A histidine, set among leucines on a helical surface, marked the binding site on the RNA polymerase sigma-70 region 2 domain-containing protein of Deinococcus cellulosilyticus. The binder was a 114-residue nanobody, numbered here sequentially and not by an antibody scheme. All structures and all gains or losses in binding were computed, and none was checked by experiment.

Target sequence: MWQVKTKNTIEMNNPHVLDLQYLHATYGSKVLTLATLLVGDKQVAEELMVNTFVEVHQKWHTFDPQQQDIQTFILQVTHRLCLKYLSQQRERPTLQVKWDAKQGRFVKNPS

Starting nanobody: QVQLVESGGGLVQVGGSLRLSCVVSGSISSKNIMGWYRQAPGKRREMVADITSNGNTFYAGSVKGRFTISRDNAKKTSYLQMNNVKPEDTGVYYCRLLNFKDYWGQGTQVTVSS

A model of the two together, with the target as the first chain:
Amino acid sequence: MWQVKTKNTIEMNNPHVLDLQYLHATYGSKVLTLATLLVGDKQVAEELMVNTFVEVHQKWHTFDPQQQDIQTFILQVTHRLCLKYLSQQRERPTLQVKWDAKQGRFVKNPS
Amino acid sequence: QVQLVESGGGLVQVGGSLRLSCVVSGSISSKNIMGWYRQAPGKRREMVADITSNGNTFYAGSVKGRFTISRDNAKKTSYLQMNNVKPEDTGVYYCRLLNFKDYWGQGTQVTVSS
Repeated sequence: MWQVKTKNTIEMNNPHVLDLQYLHATYGSKVLTLATLLVGDKQVAEELMVNTFVEVHQKWHTFDPQQQDIQTFILQVTHRLCLKYLSQQRERPTLQVKWDAKQGRFVKNPS
Repeated sequence: QVQLVESGGGLVQVGGSLRLSCVVSGSISSKNIMGWYRQAPGKRREMVADITSNGNTFYAGSVKGRFTISRDNAKKTSYLQMNNVKPEDTGVYYCRLLNFKDYWGQGTQVTVSS
């Protein structure tokens, strides 16, 4: 049993020990940035960030730090989940609207 | 208006190498993803490689270790170095730019012959 210390990071002598709180704190913004760029919707990107760390937890036993660094492992999960989401959205109607800050509402895009 | 122009496609022998280039014209945000996708006859277009503006790279399993994506942000150009090519690499290669909108080039043919 171990826990995250407030002063410092957890002692990381065991490469198979998972600390999701540390990983989210360290890599969460990078995951969100990548997801936002890929999917273009902040709310969807936030959901995909949560799903990234869920899958990182589920697949932690497959992570080998001698084969790849941990940032690459996490961002590979993010990238795959984003592409899967996009492939499942192919049949959704694309809204032809934009946000108009002056009117405080969505307006139809000129074609 | 953003435009993507691919170059470098052509005929290459099995085991050989080919380098694809994609130049982006127009105004783009500093945060973006450039990528290469391919489509063989009768198949869906598939991701080959992606690279973020800060240099993170992603590869399809079928090309990892053989292909390398890179970019030159000053020239707004991405490159796909294809090494040790195989017959299954034959297809039309499309440049992609993801910059809040999804932009595609017209494609360049790569044909791997024995």

In the starting model, the target's histidine, H79, formed a hydrogen bond with binder D50 and lay against binder M47 and F58. M47 also reached target L83, and the backbone of binder T57 was hydrogen-bonded to target Q76. Binder I33 and L98 covered target L37 and L38, while binder R44 sat near the like charge of target R90. Each step edited the baseline, the best design up to that point, and was compared with it.

Step 1 introduced F58→W/L98→T. In CDR2, F58 had rested against target L34, L75, Q76 and H79; in CDR3, L98 had covered target L37 and L38. The pair was predicted to be deleterious, and the binder could not be placed reliably. A larger ring may have crowded the site, or the small, polar threonine may have left the leucines uncovered.

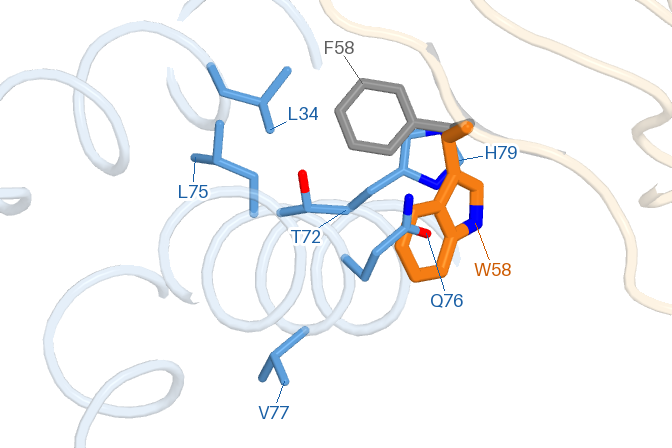
F58→W, overlaid on the earlier pose near target L34, L75, Q76 and H79, with the old side chain gray, the new one orange and target residues blue. Only one of the repeated predictions is pictured each time, with dashes for its possible hydrogen bonds; only those that persist from model to model count as bonds in the text.

Step 2, D50→E/F58→N, changed two CDR2 residues that met target H79, one by a hydrogen bond and the other by packing. This variant underperformed in silico, with no dependable binding geometry. Glutamate lengthened the hydrogen-bonding side chain and asparagine removed the ring, so either could have been responsible.

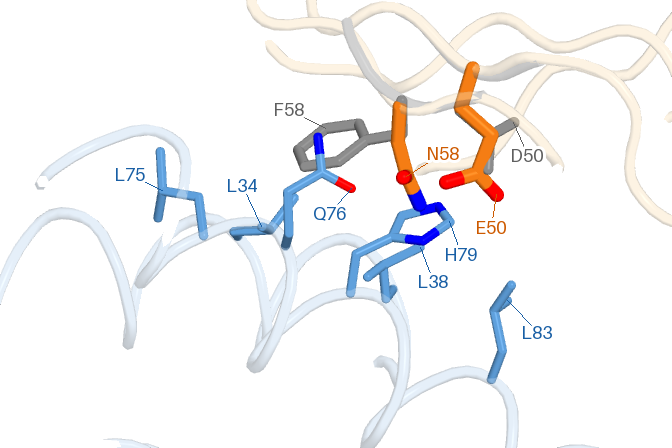
D50→E/F58→N, overlaid on the earlier pose near target L34, L75, Q76 and H79.

In step 3, K31→L/N56→R replaced a CDR1 lysine that grazed target L37 and a CDR2 asparagine that brushed target Q71 and L75. By the model, the result was less likely to bind, and its position was uncertain. Arginine's charge may have suited the surface around L75 poorly, although the edits were not separated.

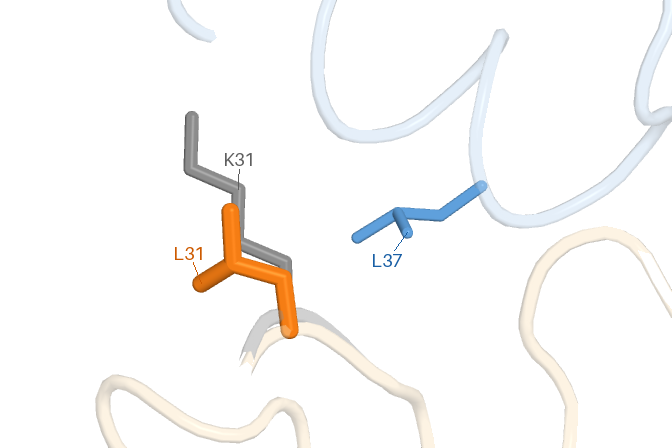
K31→L, overlaid on the earlier pose beside target L37.

Step 4 made the single edit K31→P, at the same light contact with target L37. It was predicted to be deleterious. Proline restricts a loop's backbone, but no trustworthy complex emerged to show whether that mattered.

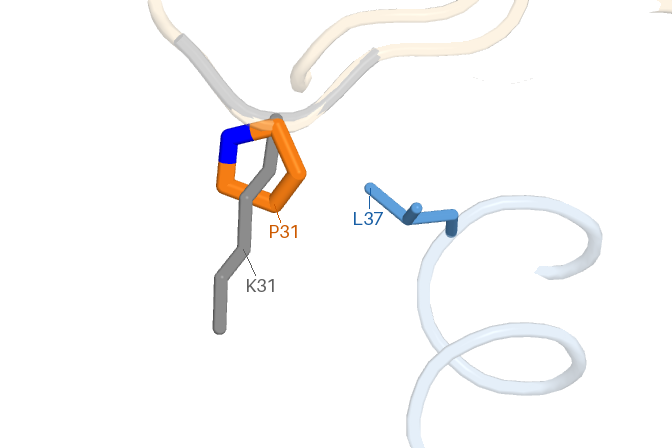
K31→P, overlaid on the earlier pose beside target L37.

Step 5, I33→V/T52→A, shortened the CDR1 residue lying on target L37 and L38 and a CDR2 residue that skimmed target L34. The variant underperformed in silico and lacked a well-defined placement. Trimming both side chains may have left too little cover for these leucines.

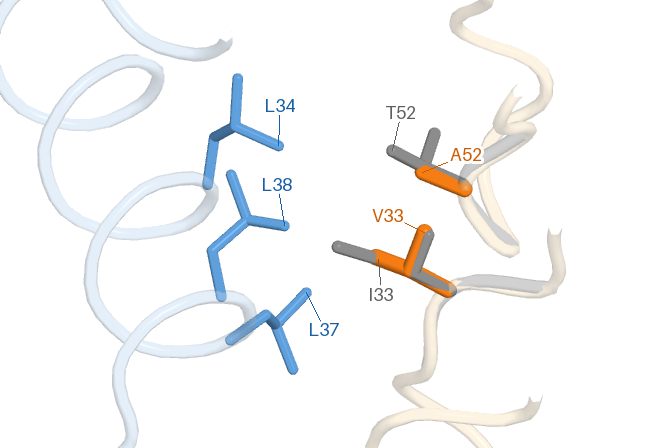
I33→V/T52→A, overlaid on the earlier pose near target L34, L37 and L38.

Step 6 applied N56→F, where asparagine had only brushed target Q71 and L75. The edit was predicted to be beneficial and entered the baseline. The binder shifted, and F56 settled against target Q71, T72 and L75. The ring probably buried nonpolar surface that the short amide had left exposed.

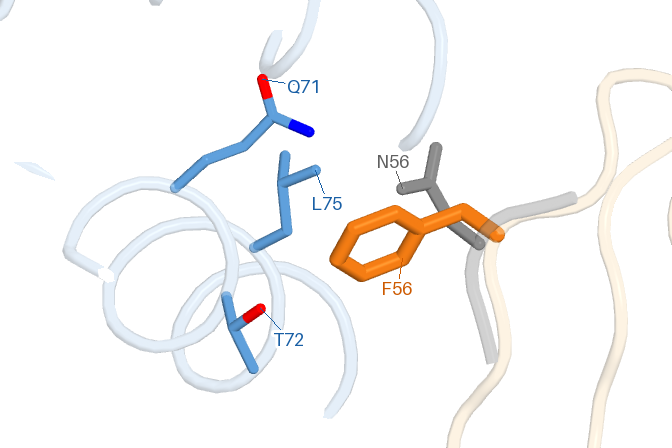
N56→F with target Q71, T72 and L75.

Step 7, K31→F/F56→R, replaced the lysine near target L37 and the ring on target Q71, T72 and L75. The model judged this variant far less likely to bind and could not position it with confidence. As in step 3, arginine at 56 was a plausible cause, but again position 31 had changed too.

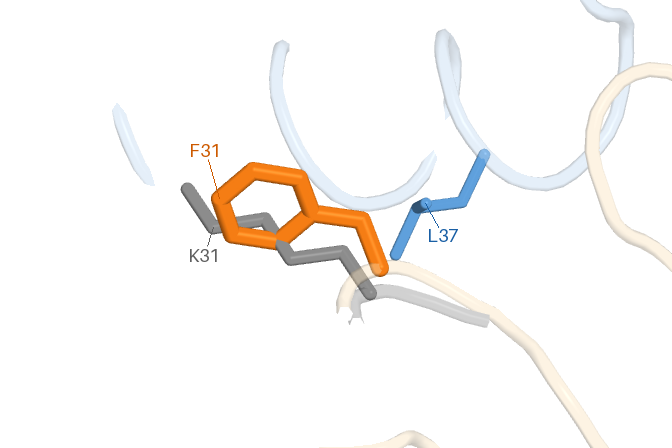
K31→F, overlaid on the earlier pose beside target L37.

In step 8, F58→Y/R96→E added a hydroxyl to the ring lying on target L34, L75, Q76 and H79, and reversed a CDR3 charge that grazed target L86. The pair was predicted to be strongly deleterious, and no reliable complex formed. Burying a hydroxyl can be costly, though the charge reversal may also have contributed.

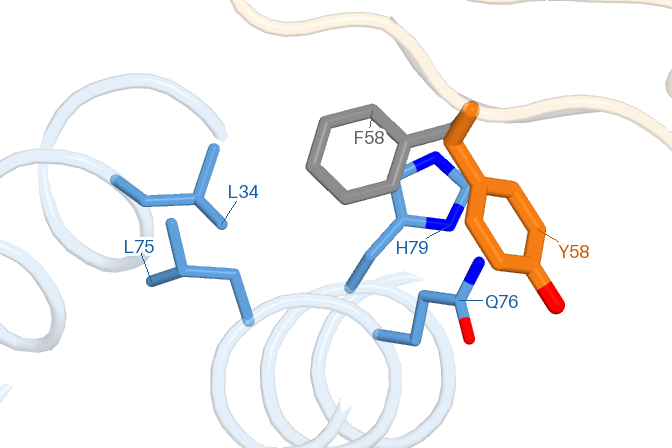
F58→Y, overlaid on the earlier pose near target L34, L75, Q76 and H79.

Step 9 made the edit F56→L at the contact with target Q71, T72 and L75. It was predicted to be neutral, so the baseline kept F56. The binder moved, and L56 lay against L75 only. Nonpolar contact with that leucine thus seemed to matter more than aromaticity.

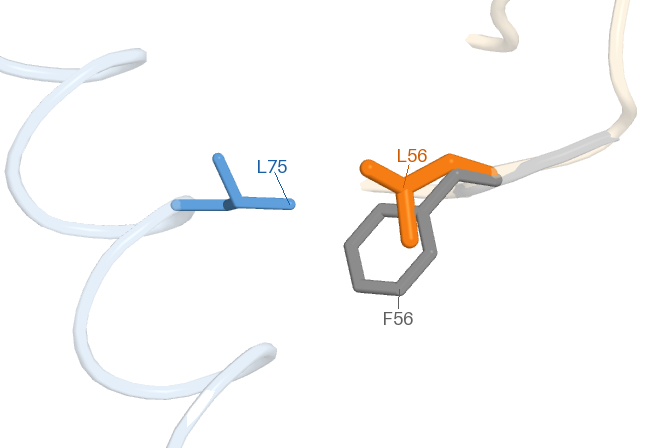
F56→L beside target L75, with the old binder overlaid on the new pose.

Step 10, F58→L/R96→A, replaced the ring between target L34 and H79 and truncated the arginine near target L86. It underperformed by a wide margin in silico, leaving the binding geometry unresolved. Leucine may have filled the space less well than a flat ring, but the loss of R96 confounded the comparison.

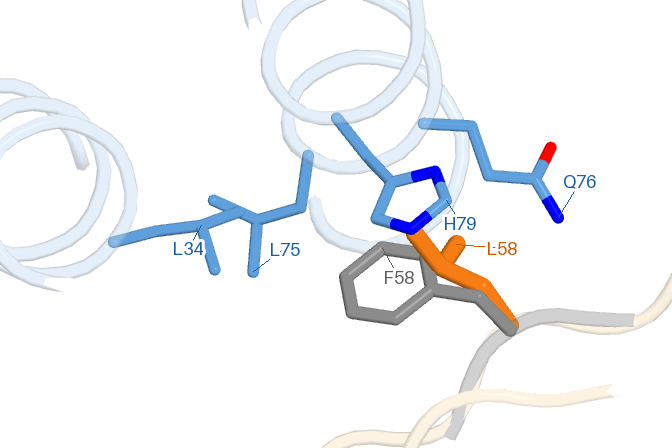
F58→L, overlaid on the earlier pose near target L34, L75, Q76 and H79.

Step 11 combined K31→P/F100→N. K31 had grazed target L37, and F100, in CDR3, had lightly met target T36, L37 and G40. The variant was far more likely to bind, by the model, and became the baseline. P31 packed against target T33 and L37, while N100 made no persistent contact. Binder T57 regained its backbone hydrogen bond to target Q76, and F56 lost touch with target T72. Because proline alone had been unfavorable in step 4, any benefit from it probably depended on F56, N100 or both.

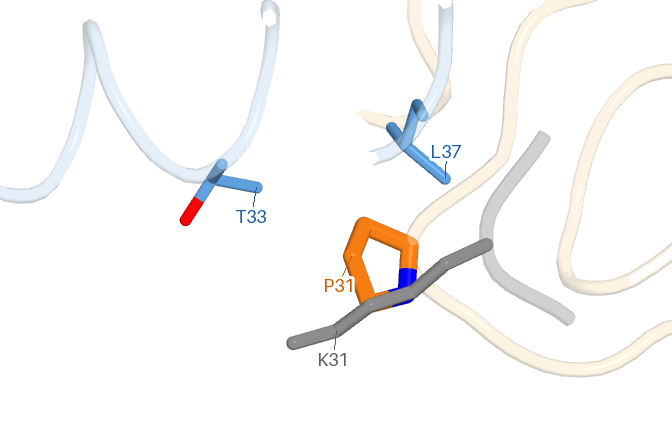
K31→P with target T33 and L37.

In step 12, F58→E put a carboxylate in place of the ring contacting target L34, L75, Q76 and H79. The prediction was strongly deleterious, with no credible placement. This edit isolated position 58 and suggested that a charge between target leucines could not replace nonpolar packing, even with a histidine nearby.

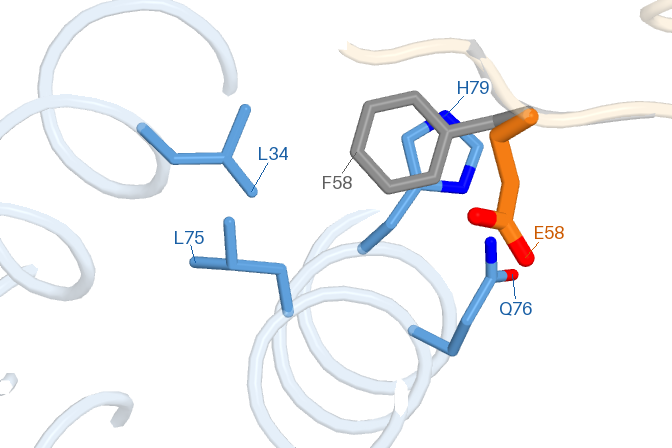
F58→E, overlaid on the earlier pose near target L34, L75, Q76 and H79.

Step 13, F56→Y/T57→W, altered the ring on target Q71 and L75 and the neighboring residue whose backbone bonded to target Q76. The variant underperformed markedly in silico. Y56 kept the packing and added a hydrogen bond to Q71, but W57 lost the backbone bond and only skimmed Q76. That loss was the likelier cause, although neither edit was made alone.

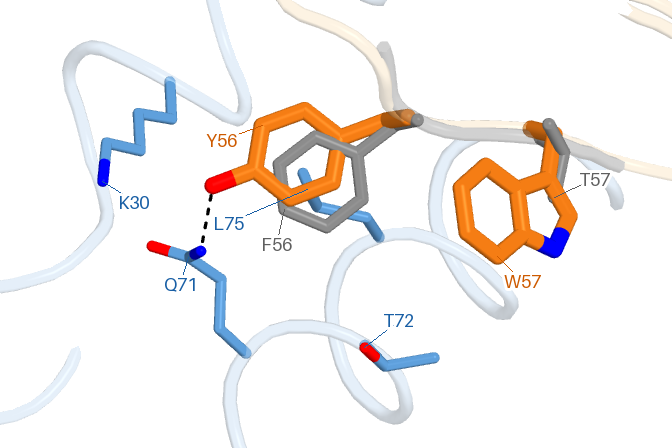
F56→Y/T57→W with target K30, Q71, T72 and L75.

Step 14 introduced N54→D/N99→S. N54, in CDR2, had no lasting target contact, and N99, in CDR3, brushed target L37. The pair outperformed the baseline in silico and was carried forward. D54 formed a salt bridge with target K30, while S99 remained a marginal contact. The new charge pairing probably explained the gain, but its effect was not isolated.

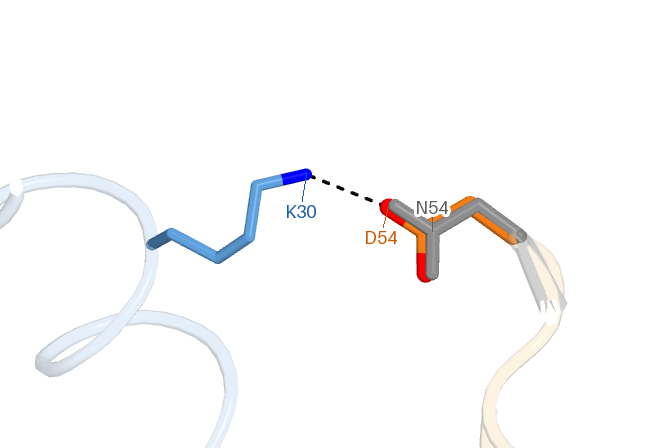
N54→D beside target K30, with the old binder overlaid on the new pose.

Step 15 applied I33→V to the side chain covering target L37 and L38. By the model, binding was about equally likely, and I33 was retained. V33 kept L37 but lost L38, a contact that appeared dispensable here. The loss in step 5 may therefore have reflected T52→A or the earlier background.

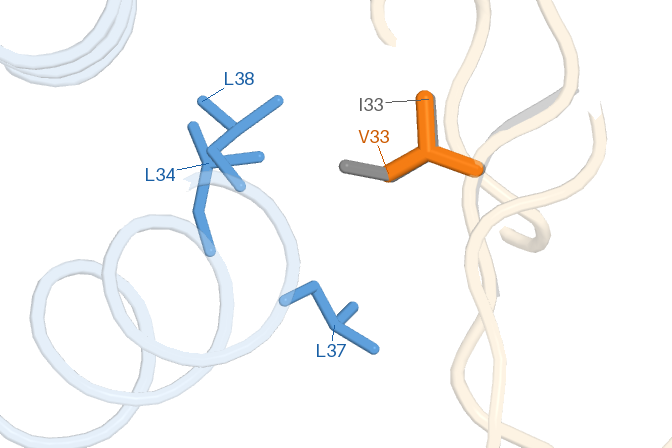
I33→V with target L34, L37 and L38.

Step 16, F58→Y/D102→I, changed the ring on target L34, L75, Q76 and H79, along with a CDR3 aspartate that had no stable target contact. The combination was predicted to be strongly deleterious, and its placement was unreliable. The tyrosine shared with step 8 pointed to a poorly tolerated hydroxyl, though both variants carried a second edit.

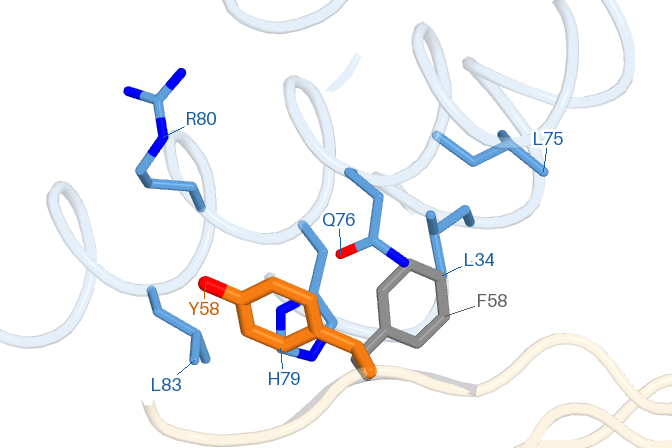
F58→Y, overlaid on the earlier pose near target L34, L75, Q76 and H79.

The best design overall came from step 14 and carried K31→P/N54→D/N56→F/N99→S/F100→N. It far outperformed the starting nanobody in silico, and its interface was predicted with confidence. In this complex, binder F56 also lay against target K30, L98 packed on target L38, and the unedited R44 formed a salt bridge with target E91.

Final nanobody: QVQLVESGGGLVQVGGSLRLSCVVSGSISSPNIMGWYRQAPGKRREMVADITSDGFTFYAGSVKGRFTISRDNAKKTSYLQMNNVKPEDTGVYYCRLLSNKDYWGQGTQVTVSS

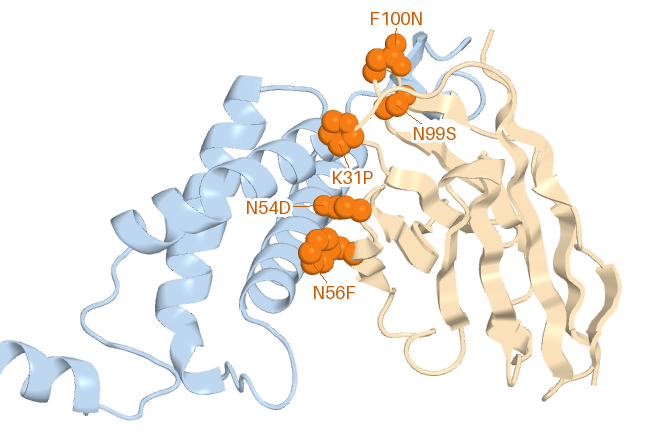
The final complex, with the target pale blue, the binder pale orange and side chains that differ from the start shown as orange spheres.

The predictions favored a nonpolar core with polar partners around it. Binder position 58 called for phenylalanine against target L34, L75, Q76 and H79, flanked by M47 on target H79 and L83 and by hydrogen bonds from D50 to H79 and from the T57 backbone to Q76. Position 56 suited phenylalanine or leucine over target L75. Target L37 and L38 were covered by isoleucine or valine at 33 together with L98, and by proline at 31, which was favored only alongside F56 and N100. At the edges, the best model paired binder D54 with target K30 and binder R44 with target E91. The clearest thing to avoid was glutamate at 58. On the weaker evidence of paired edits, the predictions also disfavored other replacements of F58, arginine at 56 and tryptophan at 57.